Fitting an antibody Fv to a YwqK family antitoxin

The chemical problem at this site was to cover exposed tyrosines and valines on a set of beta strands and loops while accommodating the glutamates and lysines beside them. Nonpolar surface generally benefits from burial, whereas a charge that loses its water needs a partner. The target was a YwqK family antitoxin from a Hydrogenedentes bacterium. All structures and outcomes here were computed rather than measured, and real binding may differ.

Target sequence: MAAKKSKPAPFVKYHRDGTVWAKGQTVDGAPVGYWEWFRKDGVIMRSGYFDENGAQTGEWTTYNRNGDVYKVTSVKSKPPRPKRK

Starting Fv, heavy and light variable domains: VH: DVQLQESGPSLVKPSQTLSLTCSVTGDSITNAHWSWIRKFPGNRLEYMGFVIFRRGTYYNPSLKSRISITRDTSKNQYYLDLNSVTTEDTATYYCANYPLFYWGQGTLVTVSA VL: DIVLTQSPATLSVTPGNSVSLSCRASQSVSDKLHWYQQKSHESPRLLIKYASTLESGIPSRFSGSGSGTDFTLSINSVETEDFGMYFCQQSDDVPLTFGGGTKLEIK

Modelled complex:
Amino acid sequence: MAAKKSKPAPFVKYHRDGTVWAKGQTVDGAPVGYWEWFRKDGVIMRSGYFDENGAQTGEWTTYNRNGDVYKVTSVKSKPPRPKRK
Amino acid sequence: DVQLQESGPSLVKPSQTLSLTCSVTGDSITNAHWSWIRKFPGNRLEYMGFVIFRRGTYYNPSLKSRISITRDTSKNQYYLDLNSVTTEDTATYYCANYPLFYWGQGTLVTVSA
Amino acid sequence: DIVLTQSPATLSVTPGNSVSLSCRASQSVSDKLHWYQQKSHESPRLLIKYASTLESGIPSRFSGSGSGTDFTLSINSVETEDFGMYFCQQSDDVPLTFGGGTKLEIK
Repeated sequence: MAAKKSKPAPFVKYHRDGTVWAKGQTVDGAPVGYWEWFRKDGVIMRSGYFDENGAQTGEWTTYNRNGDVYKVTSVKSKPPRPKRK
Repeated sequence: DVQLQESGPSLVKPSQTLSLTCSVTGDSITNAHWSWIRKFPGNRLEYMGFVIFRRGTYYNPSLKSRISITRDTSKNQYYLDLNSVTTEDTATYYCANYPLFYWGQGTLVTVSA
Repeated sequence: DIVLTQSPATLSVTPGNSVSLSCRASQSVSDKLHWYQQKSHESPRLLIKYASTLESGIPSRFSGSGSGTDFTLSINSVETEDFGMYFCQQSDDVPLTFGGGTKLEIK
């Protein structure tokens, strides 16, 4: 049985006033998957994705003070490495 | 291996809500932004909006008061509701990922009395 | 909204000849310009992403070039299966927008 990374663990970090600053999940301390960041008033300011190596990937979105989408940036994916079978 | 498939009624009466489902296989809908697009008679394409894994959405301002895009991660599906339709909403509706690299087959919805 | 203007609207070609299709954006979209083929009653088929990157499974006779506002799709030695509609699409800003299309037809 091949060694595998730990299961993703939920992660939440807070602003000084106790409101949510960031939430997502980590594997071995590295961010993975979908993540959100928030202003102190609870309005989302950014969201994005991390790959299995903790690098930014996919769509990264910024939001205005009303929580509306302001900008979407796609991170170009690298060519996939051949999968072992 | 990502496949998207639209489903829903092909005929909707004016003033009703057009409701469609996109079923996604080969990937989890938690991994991307998911879009709805429509193609009118005459081949004009219109981007309608997207949903993000959580509750975040973007709607084309031309549709903002009438459109709702939602999702159900347990079914790996996302949905389009377009309220108060008129005959001008007759189009082929597509689901797709963002930034539109994978498309469903499309479903023609006709709005007619 | 970013307007994409495609030209010509119709392009007639004899199979075996080469063609170029133009897409001009109303403002810079950097390299975030993508090309699709769409045949009657089918969904769009991605050909080129990010101006010049050929999508896996697309024949090498297709190529893309340009950046900023001026983009070109080239088809070297057109084959009979290449006839149909071609459109460009930008992903630099929301809403995503599409060109009006170029119809490639047999001469």

Numbering is sequential along each chain. At the start, heavy-chain loops covered target Tyr34, Tyr49, Val69 and Val72, while light-chain aspartates paired with target Lys71 and Lys76. Each variant was built on and compared with the baseline, meaning the best design up to that point.

Predicted binding after heavy T30S + light V94R was far worse than that of the baseline. Heavy Thr30 had only grazed target Tyr34 and Tyr49, and light Val94 had grazed target Val69 and Val72. The variant could not be placed reliably. A charge beside those valines may have been costly, but neither substitution was isolated.

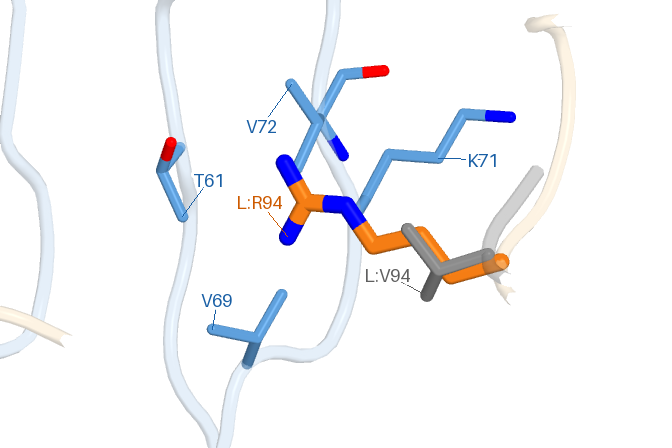
Light V94R overlaid on the earlier pose, with the old side chain gray, the new one orange, and target Val69, Lys71 and Val72 blue. Each close-up shows one of several predicted models, with close polar atoms joined by dashes; a bond that most other predictions lack is treated as absent in the text.

Taken on its own, heavy H33R appeared to disfavor modelled binding strongly. Heavy His33 had hydrogen-bonded to target Tyr49 and Thr61 and rested against Tyr49 and Glu59. Arginine gave no dependable pose despite the nearby glutamate, perhaps because its long, charged side chain did not suit the space.

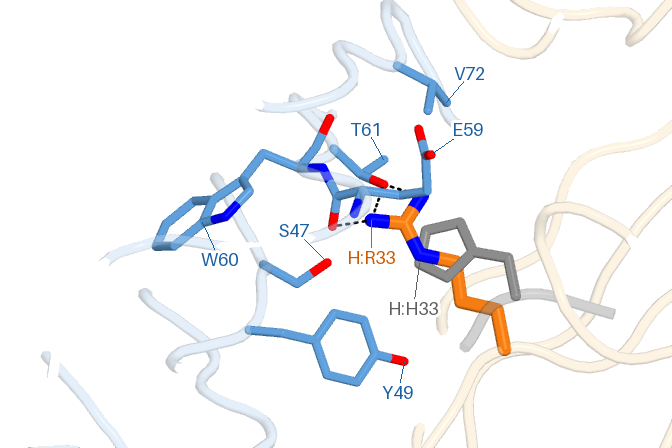
Heavy H33R among target Tyr49, Glu59, Thr61 and Val72.

For heavy Y58S + light D92E, the computed verdict was a loss. Heavy Tyr58 had covered target Val69, and light Asp92 had held target Lys71 through a backbone hydrogen bond and a salt bridge. The new arrangement was uncertain. Losing the aromatic ring was a plausible cause, though the longer acid could also have contributed.

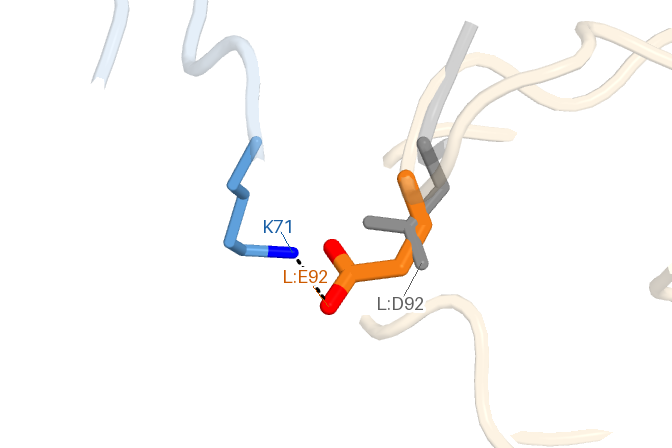
Light D92E beside target Lys71.

Heavy H33M was expected to raise affinity for the target. Methionine gave up the histidine's hydrogen bonds, kept its packing against target Tyr49 and Glu59, and also reached Val72. A flexible nonpolar chain apparently suited this spot, even though light Asp92 lost its salt bridge to target Lys71 and heavy Arg54 came near the similarly charged target Lys23. H33M was carried forward.

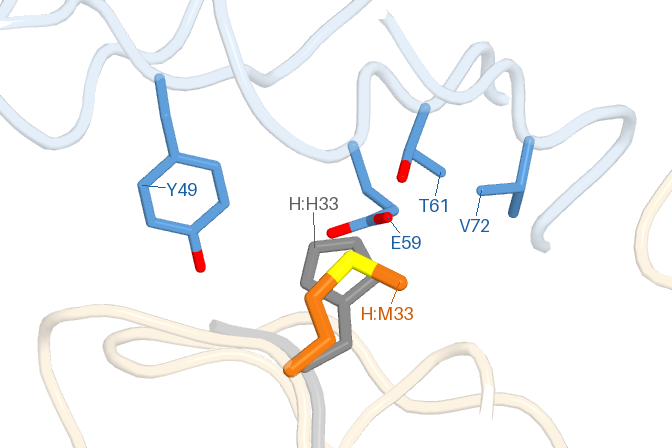
Heavy H33M with target Tyr49, Glu59, Thr61 and Val72.

For the heavy T30N + M33F variant, predicted binding deteriorated sharply. Heavy Thr30 had been peripheral, whereas Met33 had lain against target Tyr49, Glu59 and Val72. No trustworthy complex emerged. A rigid ring may have fitted poorly where methionine could bend, although the asparagine could not be excluded as a cause.

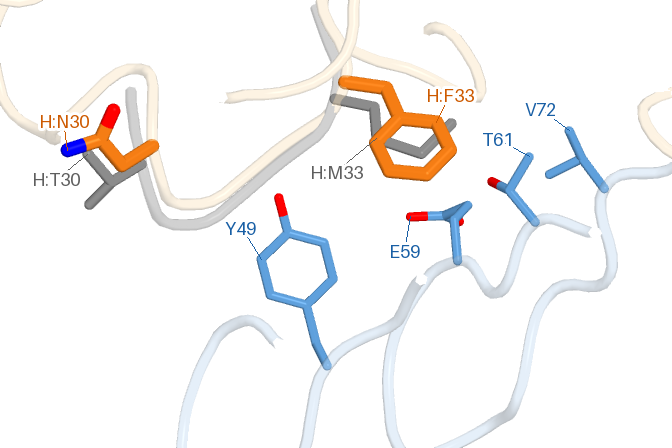
Heavy T30N + M33F near target Tyr49, Glu59, Thr61 and Val72.

Modelled binding after light K32D was better than that of the baseline. Light Lys32 had merely brushed target Ser74, while aspartate formed a salt bridge with target Lys76, which light Asp31 already engaged. Replacing a positive charge with a negative one near that lysine probably explained the gain, and K32D joined the baseline.

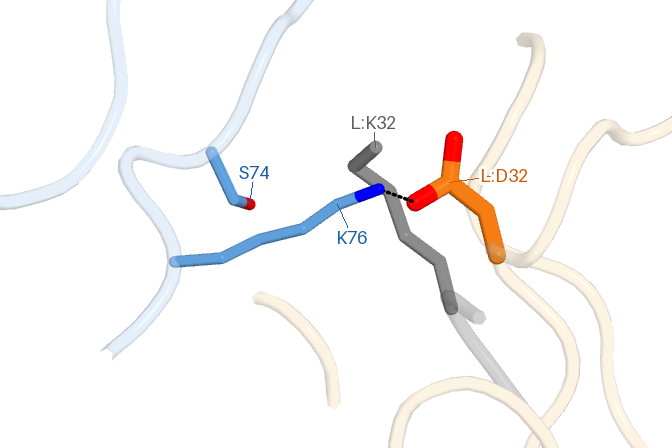
Light K32D with target Ser74 and Lys76.

By itself, heavy P99F appeared to weaken predicted binding greatly. Heavy Pro99 had made only glancing contact with target Glu59 and Ser74, and the variant had no reliable placement. Those contacts explained little. Proline may have shaped CDR-H3, or phenylalanine may have been too bulky.

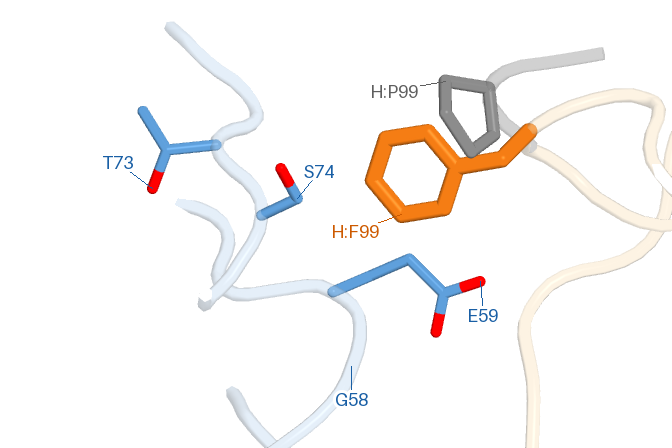
Heavy P99F near target Glu59, Thr73 and Ser74.

The computed verdict on heavy R55F + light D92Q was neutral. Heavy Arg55 had formed a salt bridge with target Glu36 and touched Phe38. Phenylalanine lay against both and against target Ile44, while heavy Arg54 took over the salt bridge, which may have compensated. Light Gln92 kept the backbone hydrogen bond to target Lys71. Neither substitution was retained.

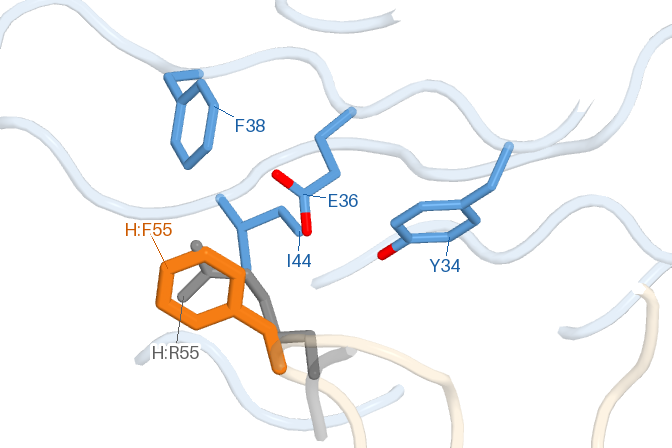
Heavy R55F with target Tyr34, Glu36, Phe38 and Ile44.

Heavy F50D + light D32E was expected to lower affinity substantially. Heavy Phe50 had covered target Val69 and Val72, and light Asp32 had paired with target Lys76. The new contacts could not be assigned. Putting a carboxylate against valines seemed the likelier problem, but the longer light-chain acid may also have hurt.

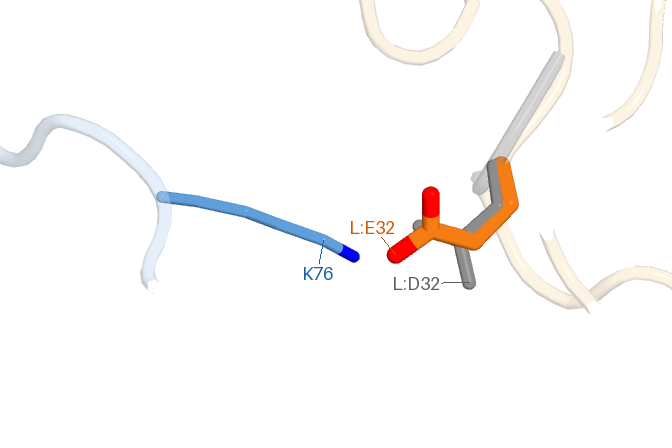
Light D32E overlaid on the earlier pose beside target Lys76.

For the heavy F50Y variant, computed binding deteriorated severely. The only addition was a hydroxyl on the ring that had rested against target Val69 and Val72, yet no convincing pose remained. This suggested a snug nonpolar contact with little tolerance for an extra polar group.

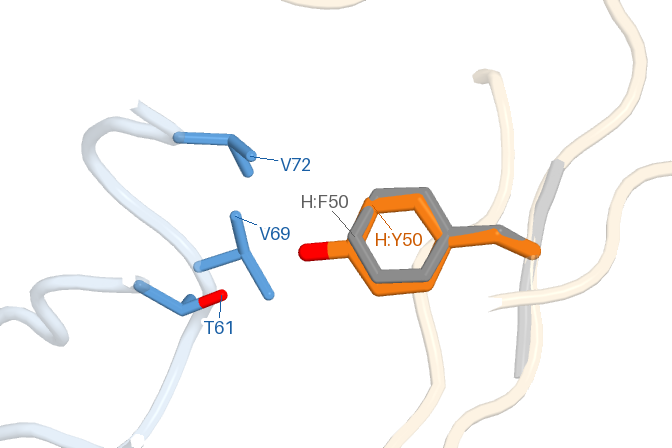
Heavy F50Y overlaid on the earlier pose near target Thr61, Val69 and Val72.

Predicted binding after light D93R + V94L was better than that of the baseline. Light Asp93 had skimmed target Tyr70, and arginine made no persistent contact there or elsewhere on the target. Leucine, like the valine before it, only brushed target Val69 and Val72. The contacts did not explain the gain, and both substitutions were carried forward together.

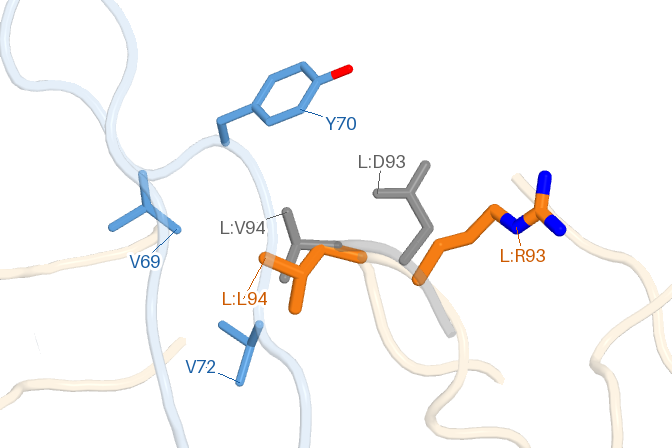
Light D93R + V94L with target Val69, Tyr70 and Val72.

Taken together, heavy A32S + Y98R appeared to disfavor modelled binding strongly. Heavy Ala32 had made a backbone hydrogen bond to target Tyr49, and heavy Tyr98 had lain across target Glu59 and Val72. The variant's pose was unresolved. Since serine could in principle keep a backbone bond, the lost ring was the more obvious suspect, though unproven.

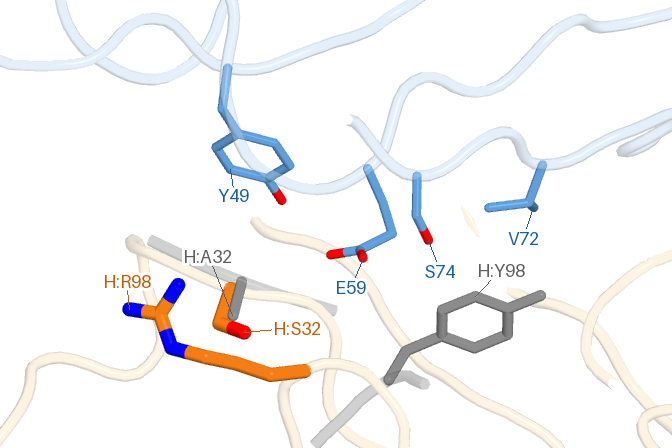
Heavy A32S + Y98R overlaid on the earlier pose near target Tyr49, Glu59 and Val72.

For light D32E + L94F, the computed verdict was a large loss. Glutamate preserved the salt bridge to target Lys76, and phenylalanine made fuller contact with target Val69 and Val72 than leucine had. The contacts therefore offered no explanation. Either larger side chain might have strained the fit.

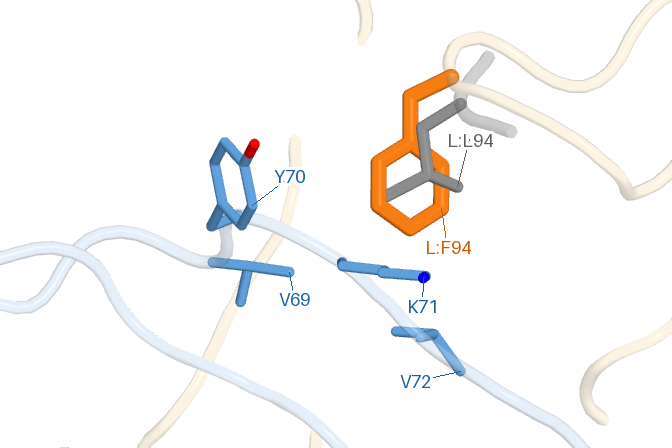
Light L94F with target Val69, Tyr70, Lys71 and Val72.

Heavy F53P was expected to leave affinity roughly intact. Heavy Phe53 had leaned on target Tyr34, while proline had no lasting contact. Heavy Ile52 also lost its packing against target Thr61, but heavy Arg54 no longer sat close to target Lys23. Reduced repulsion may have offset the lost packing. The baseline stayed unchanged.

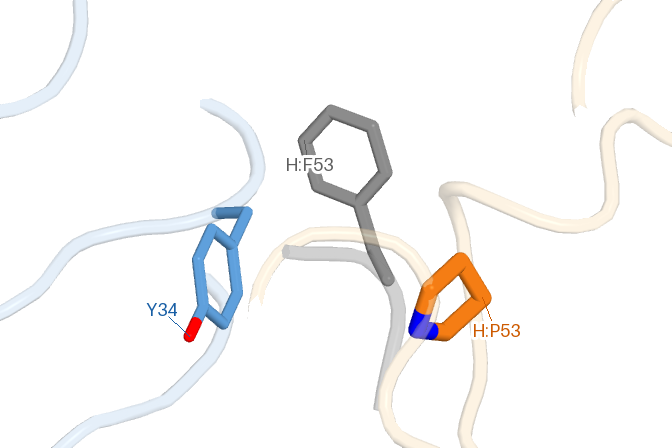
Heavy F53P beside target Tyr34.

For the heavy T30L + F53P variant, predicted binding improved greatly. Both positions gave up contact with target Tyr34 and only grazed Tyr49. Heavy Arg55 gained packing against target Tyr63, and heavy Arg54 again cleared target Lys23. Because F53P alone had been neutral, leucine appeared to matter, either independently or by helping proline reposition CDR-H2. Both substitutions entered the baseline.

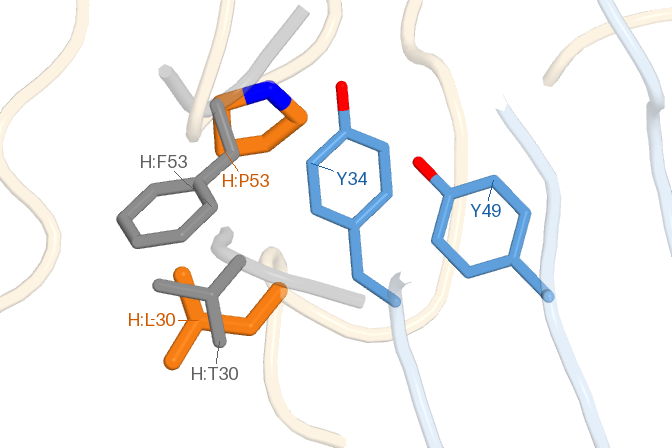
Heavy T30L + F53P with target Tyr34 and Tyr49.

Modelled binding after heavy Y98P was far worse than that of the baseline. Proline kept contact with target Glu59 but lost Val72, and heavy Arg55 came away from target Tyr63. Elsewhere, heavy Pro99 gained packing against target Glu59, light Tyr50 hydrogen-bonded to the backbone of target Ser74, and light Asp92 regained its salt bridge to target Lys71. These additions apparently could not replace the aromatic cover.

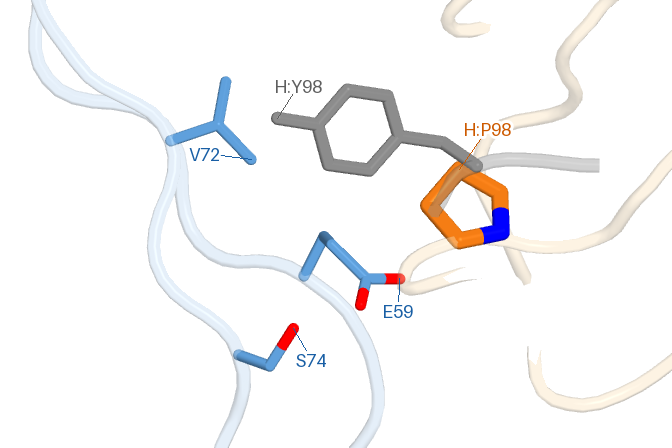
Heavy Y98P with target Glu59, Val72 and Ser74.

Taken on its own, heavy R55A appeared to disfavor predicted binding. Arginine had paired with target Glu36 and lain against Ile44 and Tyr63, whereas alanine scarcely reached target Tyr34, Glu36 and Tyr63. Given the neutral variant containing phenylalanine here, the position seemed to need a side chain large enough to pack, but not necessarily a charged one.

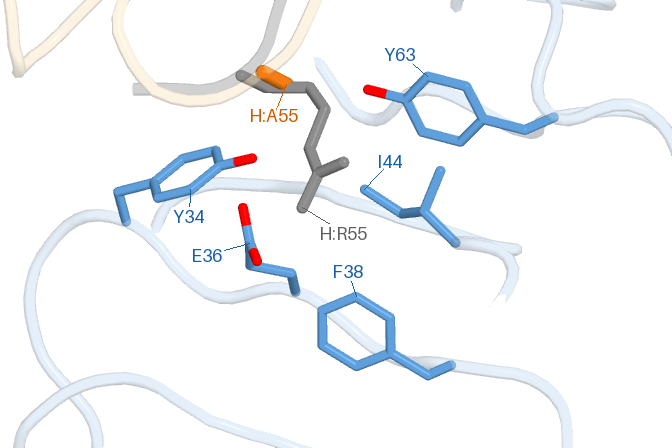
Heavy R55A with target Glu36, Ile44 and Tyr63.

The best design overall carried heavy T30L + H33M + F53P and light K32D + D93R + V94L. It was predicted to bind far better than the starting Fv, and its interface was modelled with confidence.

Final sequence: VH: DVQLQESGPSLVKPSQTLSLTCSVTGDSILNAMWSWIRKFPGNRLEYMGFVIPRRGTYYNPSLKSRISITRDTSKNQYYLDLNSVTTEDTATYYCANYPLFYWGQGTLVTVSA VL: DIVLTQSPATLSVTPGNSVSLSCRASQSVSDDLHWYQQKSHESPRLLIKYASTLESGIPSRFSGSGSGTDFTLSINSVETEDFGMYFCQQSDRLPLTFGGGTKLEIK

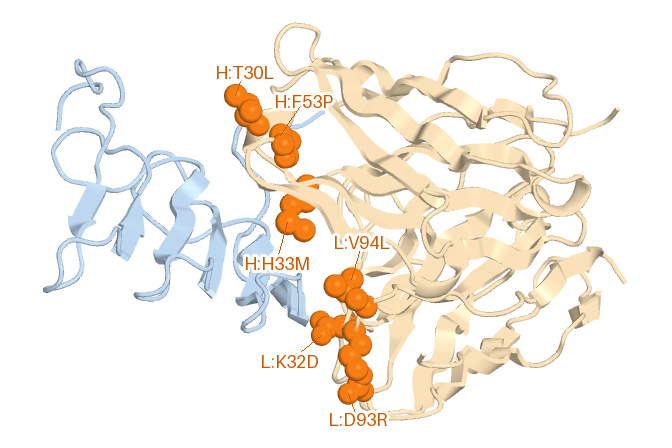
The final complex, with the target pale blue, the Fv pale orange, and side chains that differ from the start shown as orange spheres.

The predictions favored nonpolar and aromatic cover over the middle of this site: flexible heavy Met33 against target Tyr49, Glu59 and Val72, heavy Phe50 over target Val69 and Val72, and heavy Tyr98 across target Glu59 and Val72. Heavy Ala32, Ile52 and Tyr58 supplied supporting contacts. Around these, they favored a large residue at heavy 55, where arginine also paired with target Glu36, and an aspartate at light 32 joining light Asp31 at target Lys76. Heavy Leu30 with Pro53, and light Arg93 with Leu94, were favored as pairs despite little direct contact.

The predictions argued against arginine at heavy 33, a polar group at heavy 50, removing the ring at heavy 98, phenylalanine at heavy 99, and trimming heavy 55 to alanine. They also disfavored light Glu32 combined with Phe94, where additional contact came with much weaker predicted binding.